The target is a DUF1488 domain-containing protein from Pseudomonadota.

Target sequence: MTPSIPHQVGHYIVTPFTGPADCGRFAASVSVRRGKHDRVFRFVPVFRSAAEATRYALGQARQLVAQNQLG

Starting binder sequence: SENREMKEKARKTLKELLKKNPKLKEKAKEFAKEVIEKNPENFSKRKRPEPVYVPEGPGVSPEEQLRIFVKQMSRVFSDPKEFEKFIEKVLKEQ

Predicted complex (target, then binder):
Amino acid sequence: MTPSIPHQVGHYIVTPFTGPADCGRFAASVSVRRGKHDRVFRFVPVFRSAAEATRYALGQARQLVAQNQLG
Amino acid sequence: SENREMKEKARKTLKELLKKNPKLKEKAKEFAKEVIEKNPENFSKRKRPEPVYVPEGPGVSPEEQLRIFVKQMSRVFSDPKEFEKFIEKVLKEQ
């Protein structure tokens, strides 16, 4: 998995990262971290490019933070 | 379509989780019934788009991981009977 640039989202540091998936596609994950707490979300959809996967992961993480679904 | 592709990816992910922890097979059925009973909004035509994901990281038990994933994947379906049949079919293949 290849990490992208970390983003500050509220009190969290959000780091999207990608890796290869079947058939030349790309998987998307995101780390959402605050202090020593780190929660990782491995998304089920796959994408045609690493850039698309990164944009998806970042967008979903922003929504998860906004909805306070991180605990 | 994207819905069909998403269902296939959900199938592969569910198989992965159950292969890692075969003892959770019956829990998958329980969690599916729980979602149908407690989260009928997941099958609504007006439901918000939400991601399907697997939670990972320290402190996430295999049972909790499966429970959350089953709940998340239910959003791919608009018919709870289709969702239930989908789960049962995967379990038979295990």

All structures and outcomes described here come from computation, and none from measurement.

## Variant 1

K9S+A10I+P51K is predicted to destabilize the complex severely. In the parent sequence, Lys9 of the first helix lies against target Val44 and Val46, Ala10 grazes Val44, and loop residue Pro51 rests on target Phe43 and Gln60. Serine shortens one nonpolar contact and lysine brings charge to another, but the model cannot place this variant reliably, so the damage is an inference.

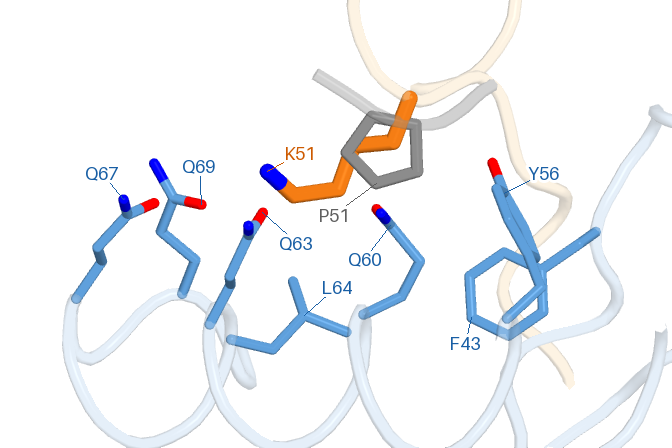
P51K near target Phe43, Tyr56 and Gln60, with the old side chain gray, the new one orange and target residues blue. Throughout, dashed lines are the polar contacts of just the one model drawn; the text goes by what most predictions agree on, which may be fewer bonds.

## Variant 2

With M6V+P51F+V52L, computed binding falls sharply. The parent's Met6 covers target Val44 and Pro45, while its Val52 leans on Val44 and shares a backbone hydrogen bond with it. No dependable pose remains. All the replacements are hydrophobic, which suggests that shape matters here as well as greasiness.

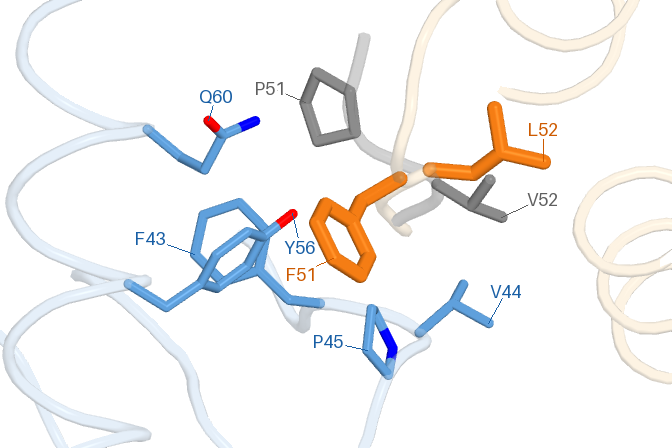
P51F and V52L beside target Phe43, Val44 and Pro45.

## Variant 3

R48E+E56D makes the binder far less likely to bind, by the model. Binder Arg48 only brushes target Gln67, but strand residue Glu56 hydrogen-bonds to the backbone of target Val40 and forms a salt bridge with Arg42. Aspartate keeps the charge with less reach and suits a strand less well. With the docking uncertain, the charge reversal at 48 could also be responsible.

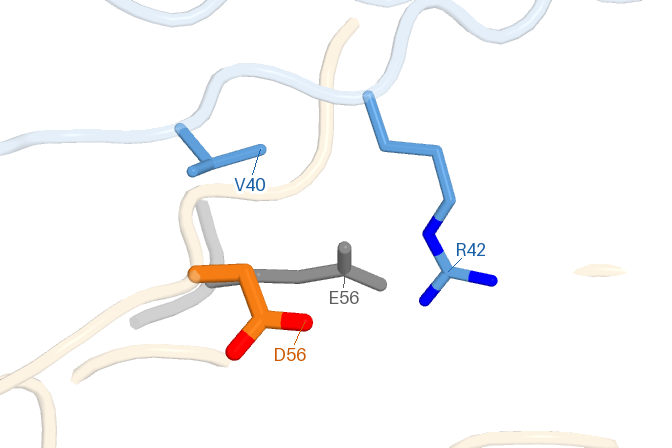
E56D with target Val40 and Arg42.

## Variant 4

The modelled interface deteriorates badly with K9R+P55G+F69W. Beyond Lys9, these are marginal contacts: binder Pro55 skims target Val40, and Phe69, in the third helix, skims Val44. Glycine could loosen the binder's strand and tryptophan could crowd its core, though there is no credible pose to check either idea against.

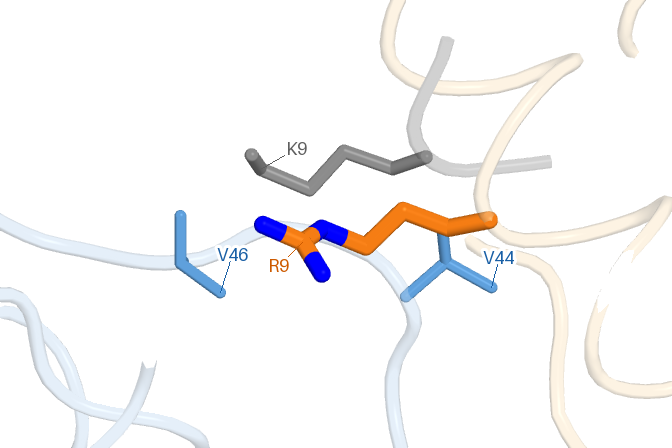
K9R next to target Val44 and Val46.

## Variant 5

V52Y+E56W sends computed binding far down, leaving no convincing complex. Binder residues 52 and 56 flank the stretch that pairs with the target's strand, at Val44 and Val40 respectively. Large aromatic rings may obstruct that pairing, and tryptophan cannot replace the salt bridge to target Arg42.

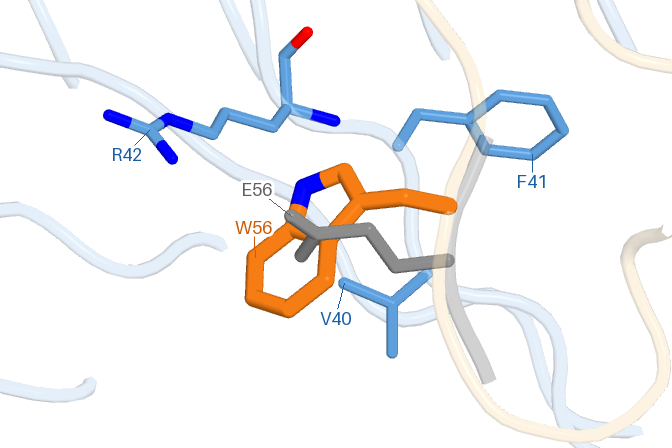
E56W alongside target Val40, Phe41 and Arg42.

## Variant 6

E50Q leaves the modelled interface essentially unchanged. Binder Glu50 sits in a loop with no persistent target contact, and glutamine only just reaches target Gln67. The charge seems dispensable, and the starting sequence remains the parent.

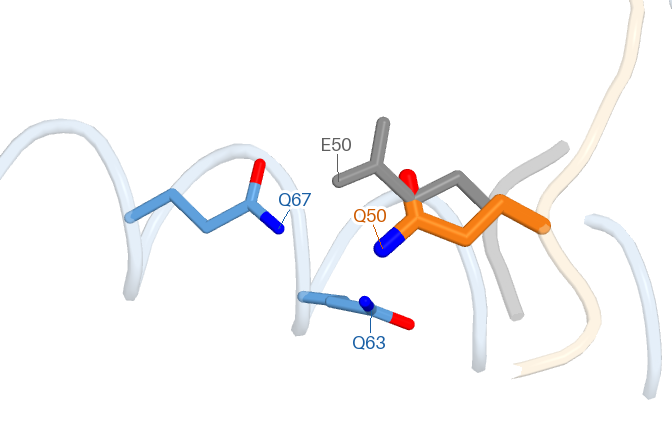
E50Q near target Gln63 and Gln67.

## Variant 7

M6Q+T13E+P51L is predicted to destabilize the complex greatly, and no reliable pose emerges. The parent's Met6 and, more lightly, Thr13 meet target Val44, a poor partner for an amide or a carboxylate. Leucine also removes the rigid proline ring from target Phe43. Any of these could contribute.

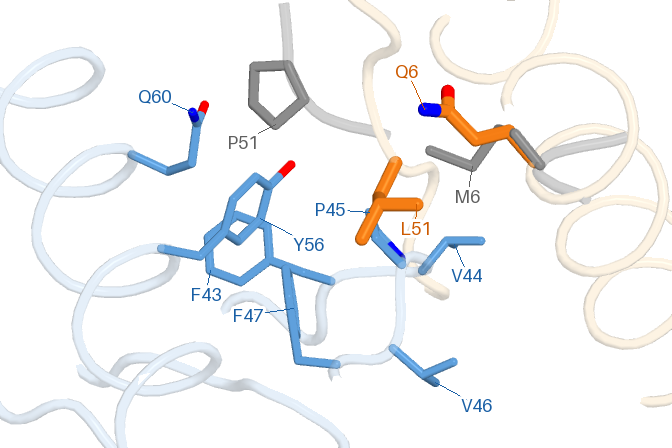
P51L and M6Q, laid onto the earlier design's pose, near target Phe43, Val44 and Pro45.

## Variant 8

Computed binding goes down with S1D+T13V. Binder residue 1 has no lasting target contact in either form. Val13 keeps threonine's glancing contact with target Val44 and adds one with Arg42, so the contacts do not explain the decline.

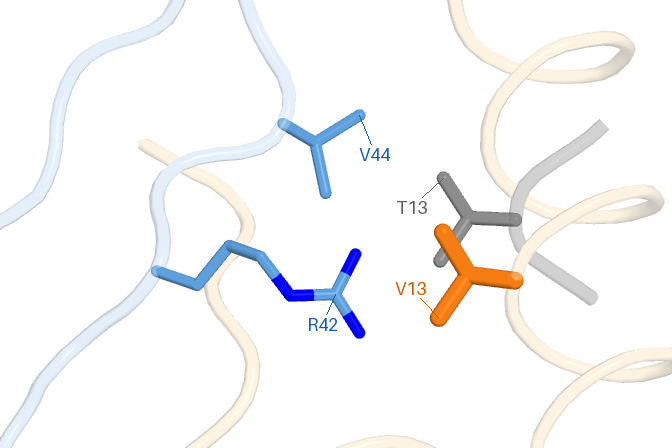
T13V with target Arg42 and Val44.

## Variant 9

By the model, M6E+E16H+F69I is much less likely to bind, and its placement is uncertain. Glutamate puts a charge where binder Met6 covered target Val44 and Pro45, histidine gives up the acid that paired Glu16 with target Arg42, and isoleucine removes a ring near Val44. Both polar and nonpolar complementarity probably suffer.

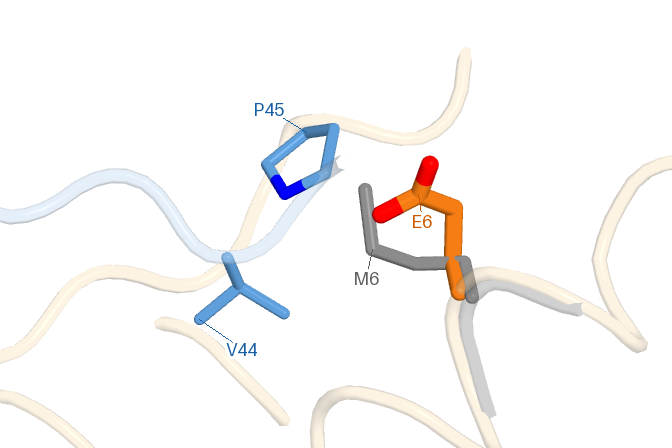
M6E, laid onto the earlier design's pose, beside target Val44 and Pro45.

## Variant 10

E16A+E56A causes a steep deterioration in the modelled interface, with no trustworthy docking. The two binder glutamates converge on target Arg42, one from the helix and one from the strand. Removing both leaves binder Lys20 near that arginine without their compensating charge. The pair appears important, though their separate shares are unknown.

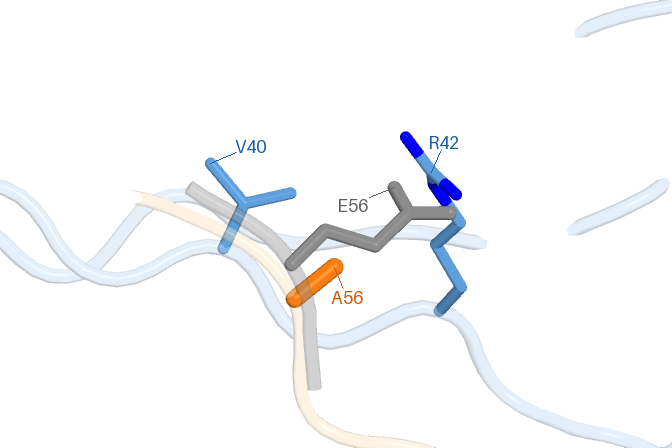
E56A by target Val40 and Arg42.

## Variant 11

Y53L alone is predicted to destabilize the complex drastically, and the model no longer settles on a pose. Tyr53, on the binder's strand, lies against target Phe41 and Phe43. Leucine is hydrophobic but lacks the broad, flat ring, which is probably what this aromatic surface needs.

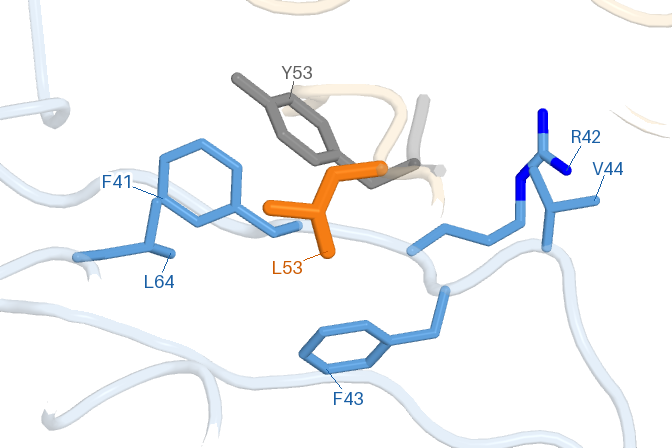
Y53L against target Phe41 and Phe43.

## Variant 12

With V54I+P55L, the modelled interface improves. Ile54 keeps valine's backbone hydrogen bond and side-chain contact with target Arg42. Where Pro55 hardly reached target Val40, Leu55 settles against Arg39 and Phe41. Binder Pro58 now meets target Asp38 and hydrogen-bonds through its backbone to Arg39, although binder Glu56 loses its packing against Val40 and Arg42.

Leucine offers more nonpolar surface and suits a strand better than proline, which plausibly extends the interface, but the two substitutions are not separated here. This becomes the parent sequence.

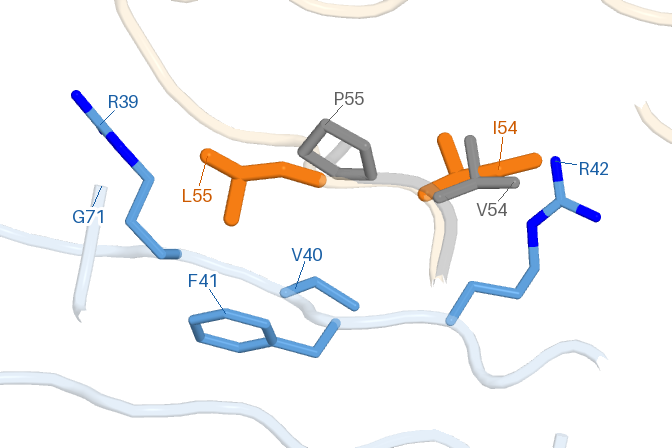
V54I and P55L along target Arg39, Val40, Phe41 and Arg42.

## Variant 13

N21H makes no appreciable difference to computed binding and is not kept. Neither side chain at this binder loop position engages the target. The salt bridge from binder Glu16 to target Arg42 drops out, hinting that this bridge alone is not essential.

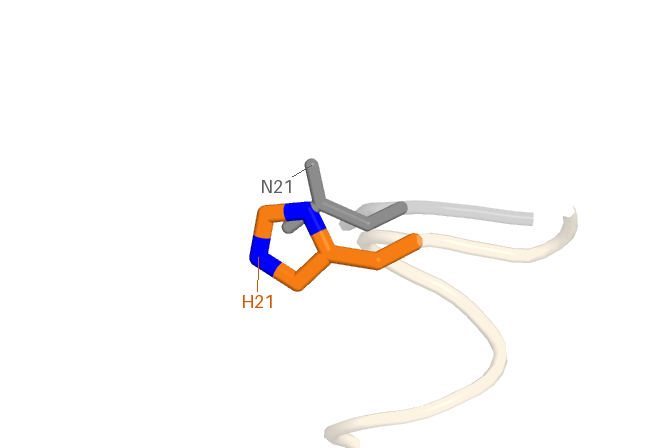
N21H, with no target residue close enough to draw.

## Variant 14

Computed binding collapses with V52L+I54G, and no orientation is convincing. The parent's Val52 and Ile54 make backbone hydrogen bonds to target Val44 and Arg42 and rest against their side chains. Both are beta-branched, a shape that favors an extended backbone. Losing that bias, along with the whole side chain at 54, probably undermines the pairing.

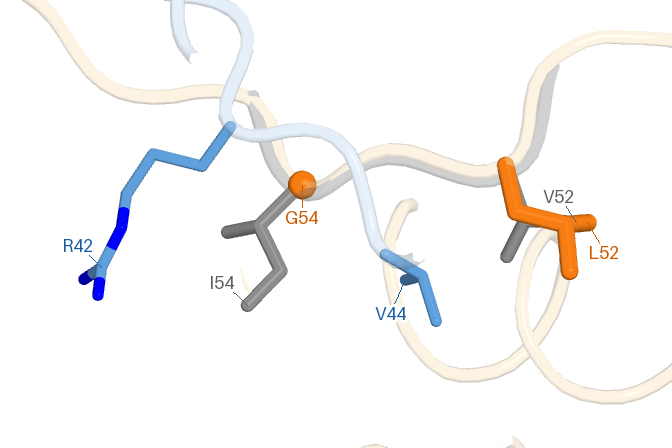
V52L and I54G opposite target Arg42 and Val44.

## Variant 15

E5A+L55I is predicted to destabilize the complex. Binder Glu5 lightly touches target Arg25 and Val46 in this parent, and alanine loses both. Ile55 meets target Arg39 and Phe41 just as leucine did. The cost could lie in the lost attraction to Arg25 or in a subtly poorer fit at 55.

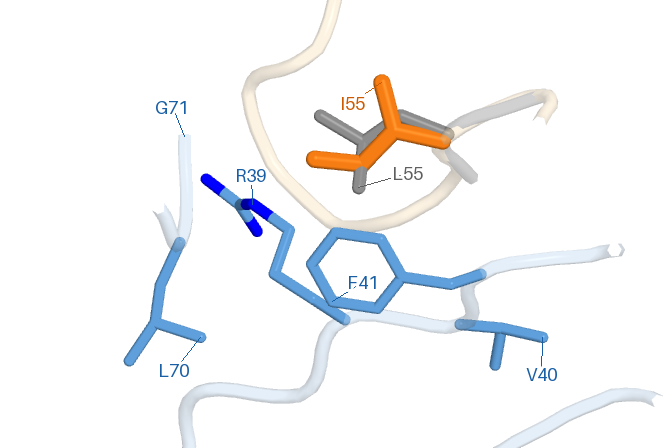
L55I near target Arg39 and Phe41.

## Variant 16

A32R+E50Q+D79S is more likely to bind, by the model, and becomes the parent sequence. None of these binder positions, one in the second helix and two in loops, holds a target contact before or after, so contacts offer no explanation. E50Q alone was neutral in an earlier background. An effect on the binder's own fold or net charge is possible.

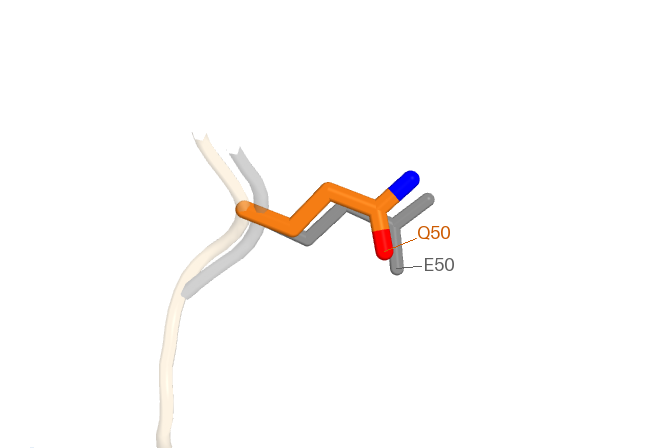
E50Q, with no target residue near enough to show.

## Variant 17

I54V, a return to the starting residue, raises computed binding and is carried forward. Valine keeps the same backbone hydrogen bond and packing with target Arg42. The only new neighbor for that arginine is the like-charged binder Lys20, which does not explain a gain. The smaller side chain may simply fit better, and the result suggests that P55L drove the improvement in variant 12.

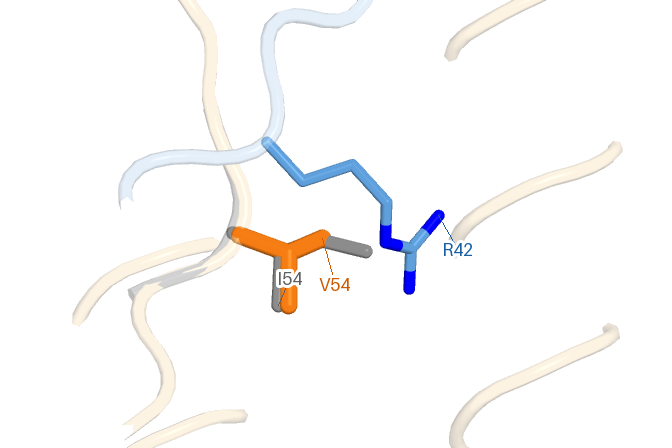
I54V beside target Arg42.

## Variant 18

The modelled interface deteriorates profoundly with Y53E+V54F, leaving no believable pose. Glutamate offers a charge to target Phe41 and Phe43 in place of the binder's aromatic ring, while phenylalanine adds bulk against target Arg42. The loss of Tyr53 may suffice, given variant 11, so Phe54 cannot be judged separately.

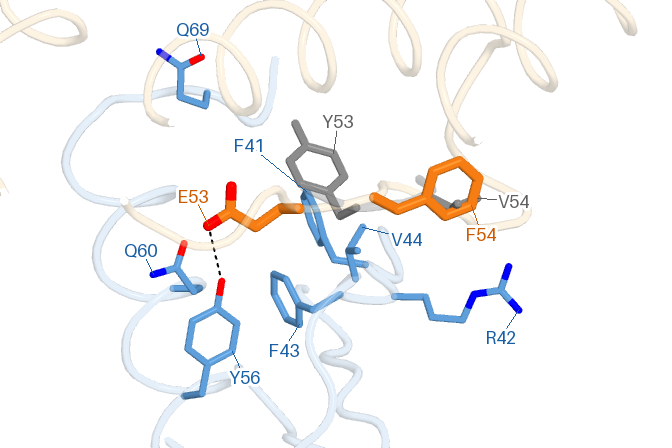
Y53E and V54F near target Phe41, Arg42 and Phe43.

## Variant 19

K9Q+M73L is predicted to stabilize the complex, and both substitutions are kept. Binder Gln9 lies against target Val44 and Val46 as lysine did, while position 73, in the third helix, has no steady target contact either way. A neutral side chain may suit those valines better, or leucine may help the binder's fold; the contacts cannot decide.

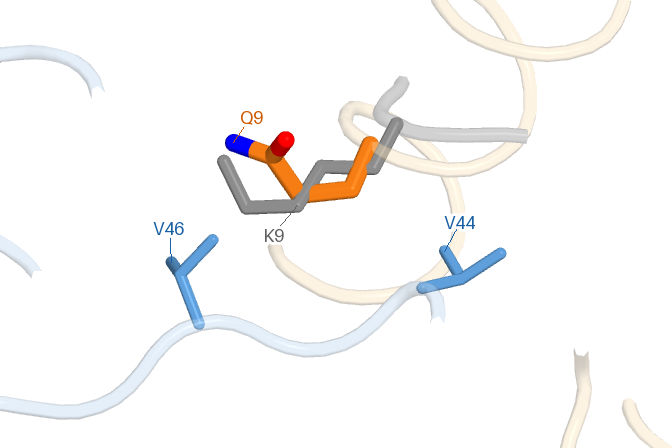
K9Q against target Val44 and Val46.

## What the target asks of a binder

Variant 19 is the best design overall, with a confidently modelled interface and much higher computed binding than the start. It carries K9Q+A32R+E50Q+P55L+M73L+D79S.

Final binder sequence: SENREMKEQARKTLKELLKKNPKLKEKAKEFRKEVIEKNPENFSKRKRPQPVYVLEGPGVSPEEQLRIFVKQLSRVFSSPKEFEKFIEKVLKEQ

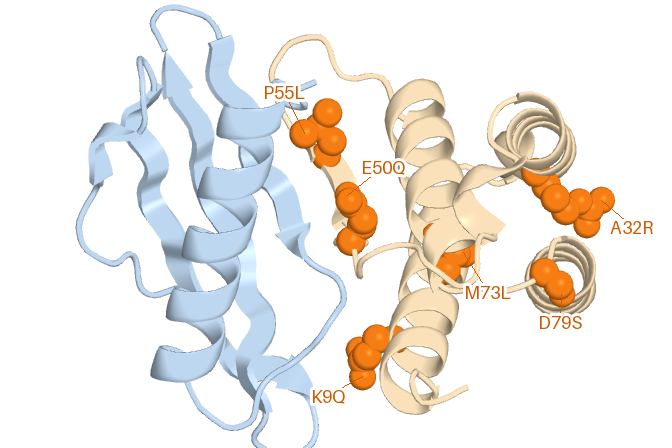
The final complex, with the target pale blue, the binder pale orange and side chains that differ from the start as orange spheres.

The predictions favor a binder that pairs with the target's strand, with backbone hydrogen bonds from binder residues 52, 54 and 56 to target Val44, Arg42 and Val40. They favor compact valines at 52 and 54, the ring of Tyr53 over target Phe41 and Phe43, and Leu55 against Arg39 and Phe41. At either end, binder Pro51 meets target Phe43 and Gln60, Pro58 meets Asp38 and Arg39, and Val60 meets Arg39.

The binder's first helix supplies the rest, with uncharged Met6, Gln9 and Thr13 around the target's nonpolar patch of Val44, Pro45 and Val46. Opposite charges line the edges: binder Glu16 and Glu56 with target Arg42, Glu5 with Arg25, and Lys12 with Asp22.

The model most clearly disfavors losing the ring at 53 or removing both acids around target Arg42. Glycine in the binder's strand, bulkier residues at 52 or 54, and replacements of Met6 or Pro51 also look risky, though most of that evidence comes from combined substitutions.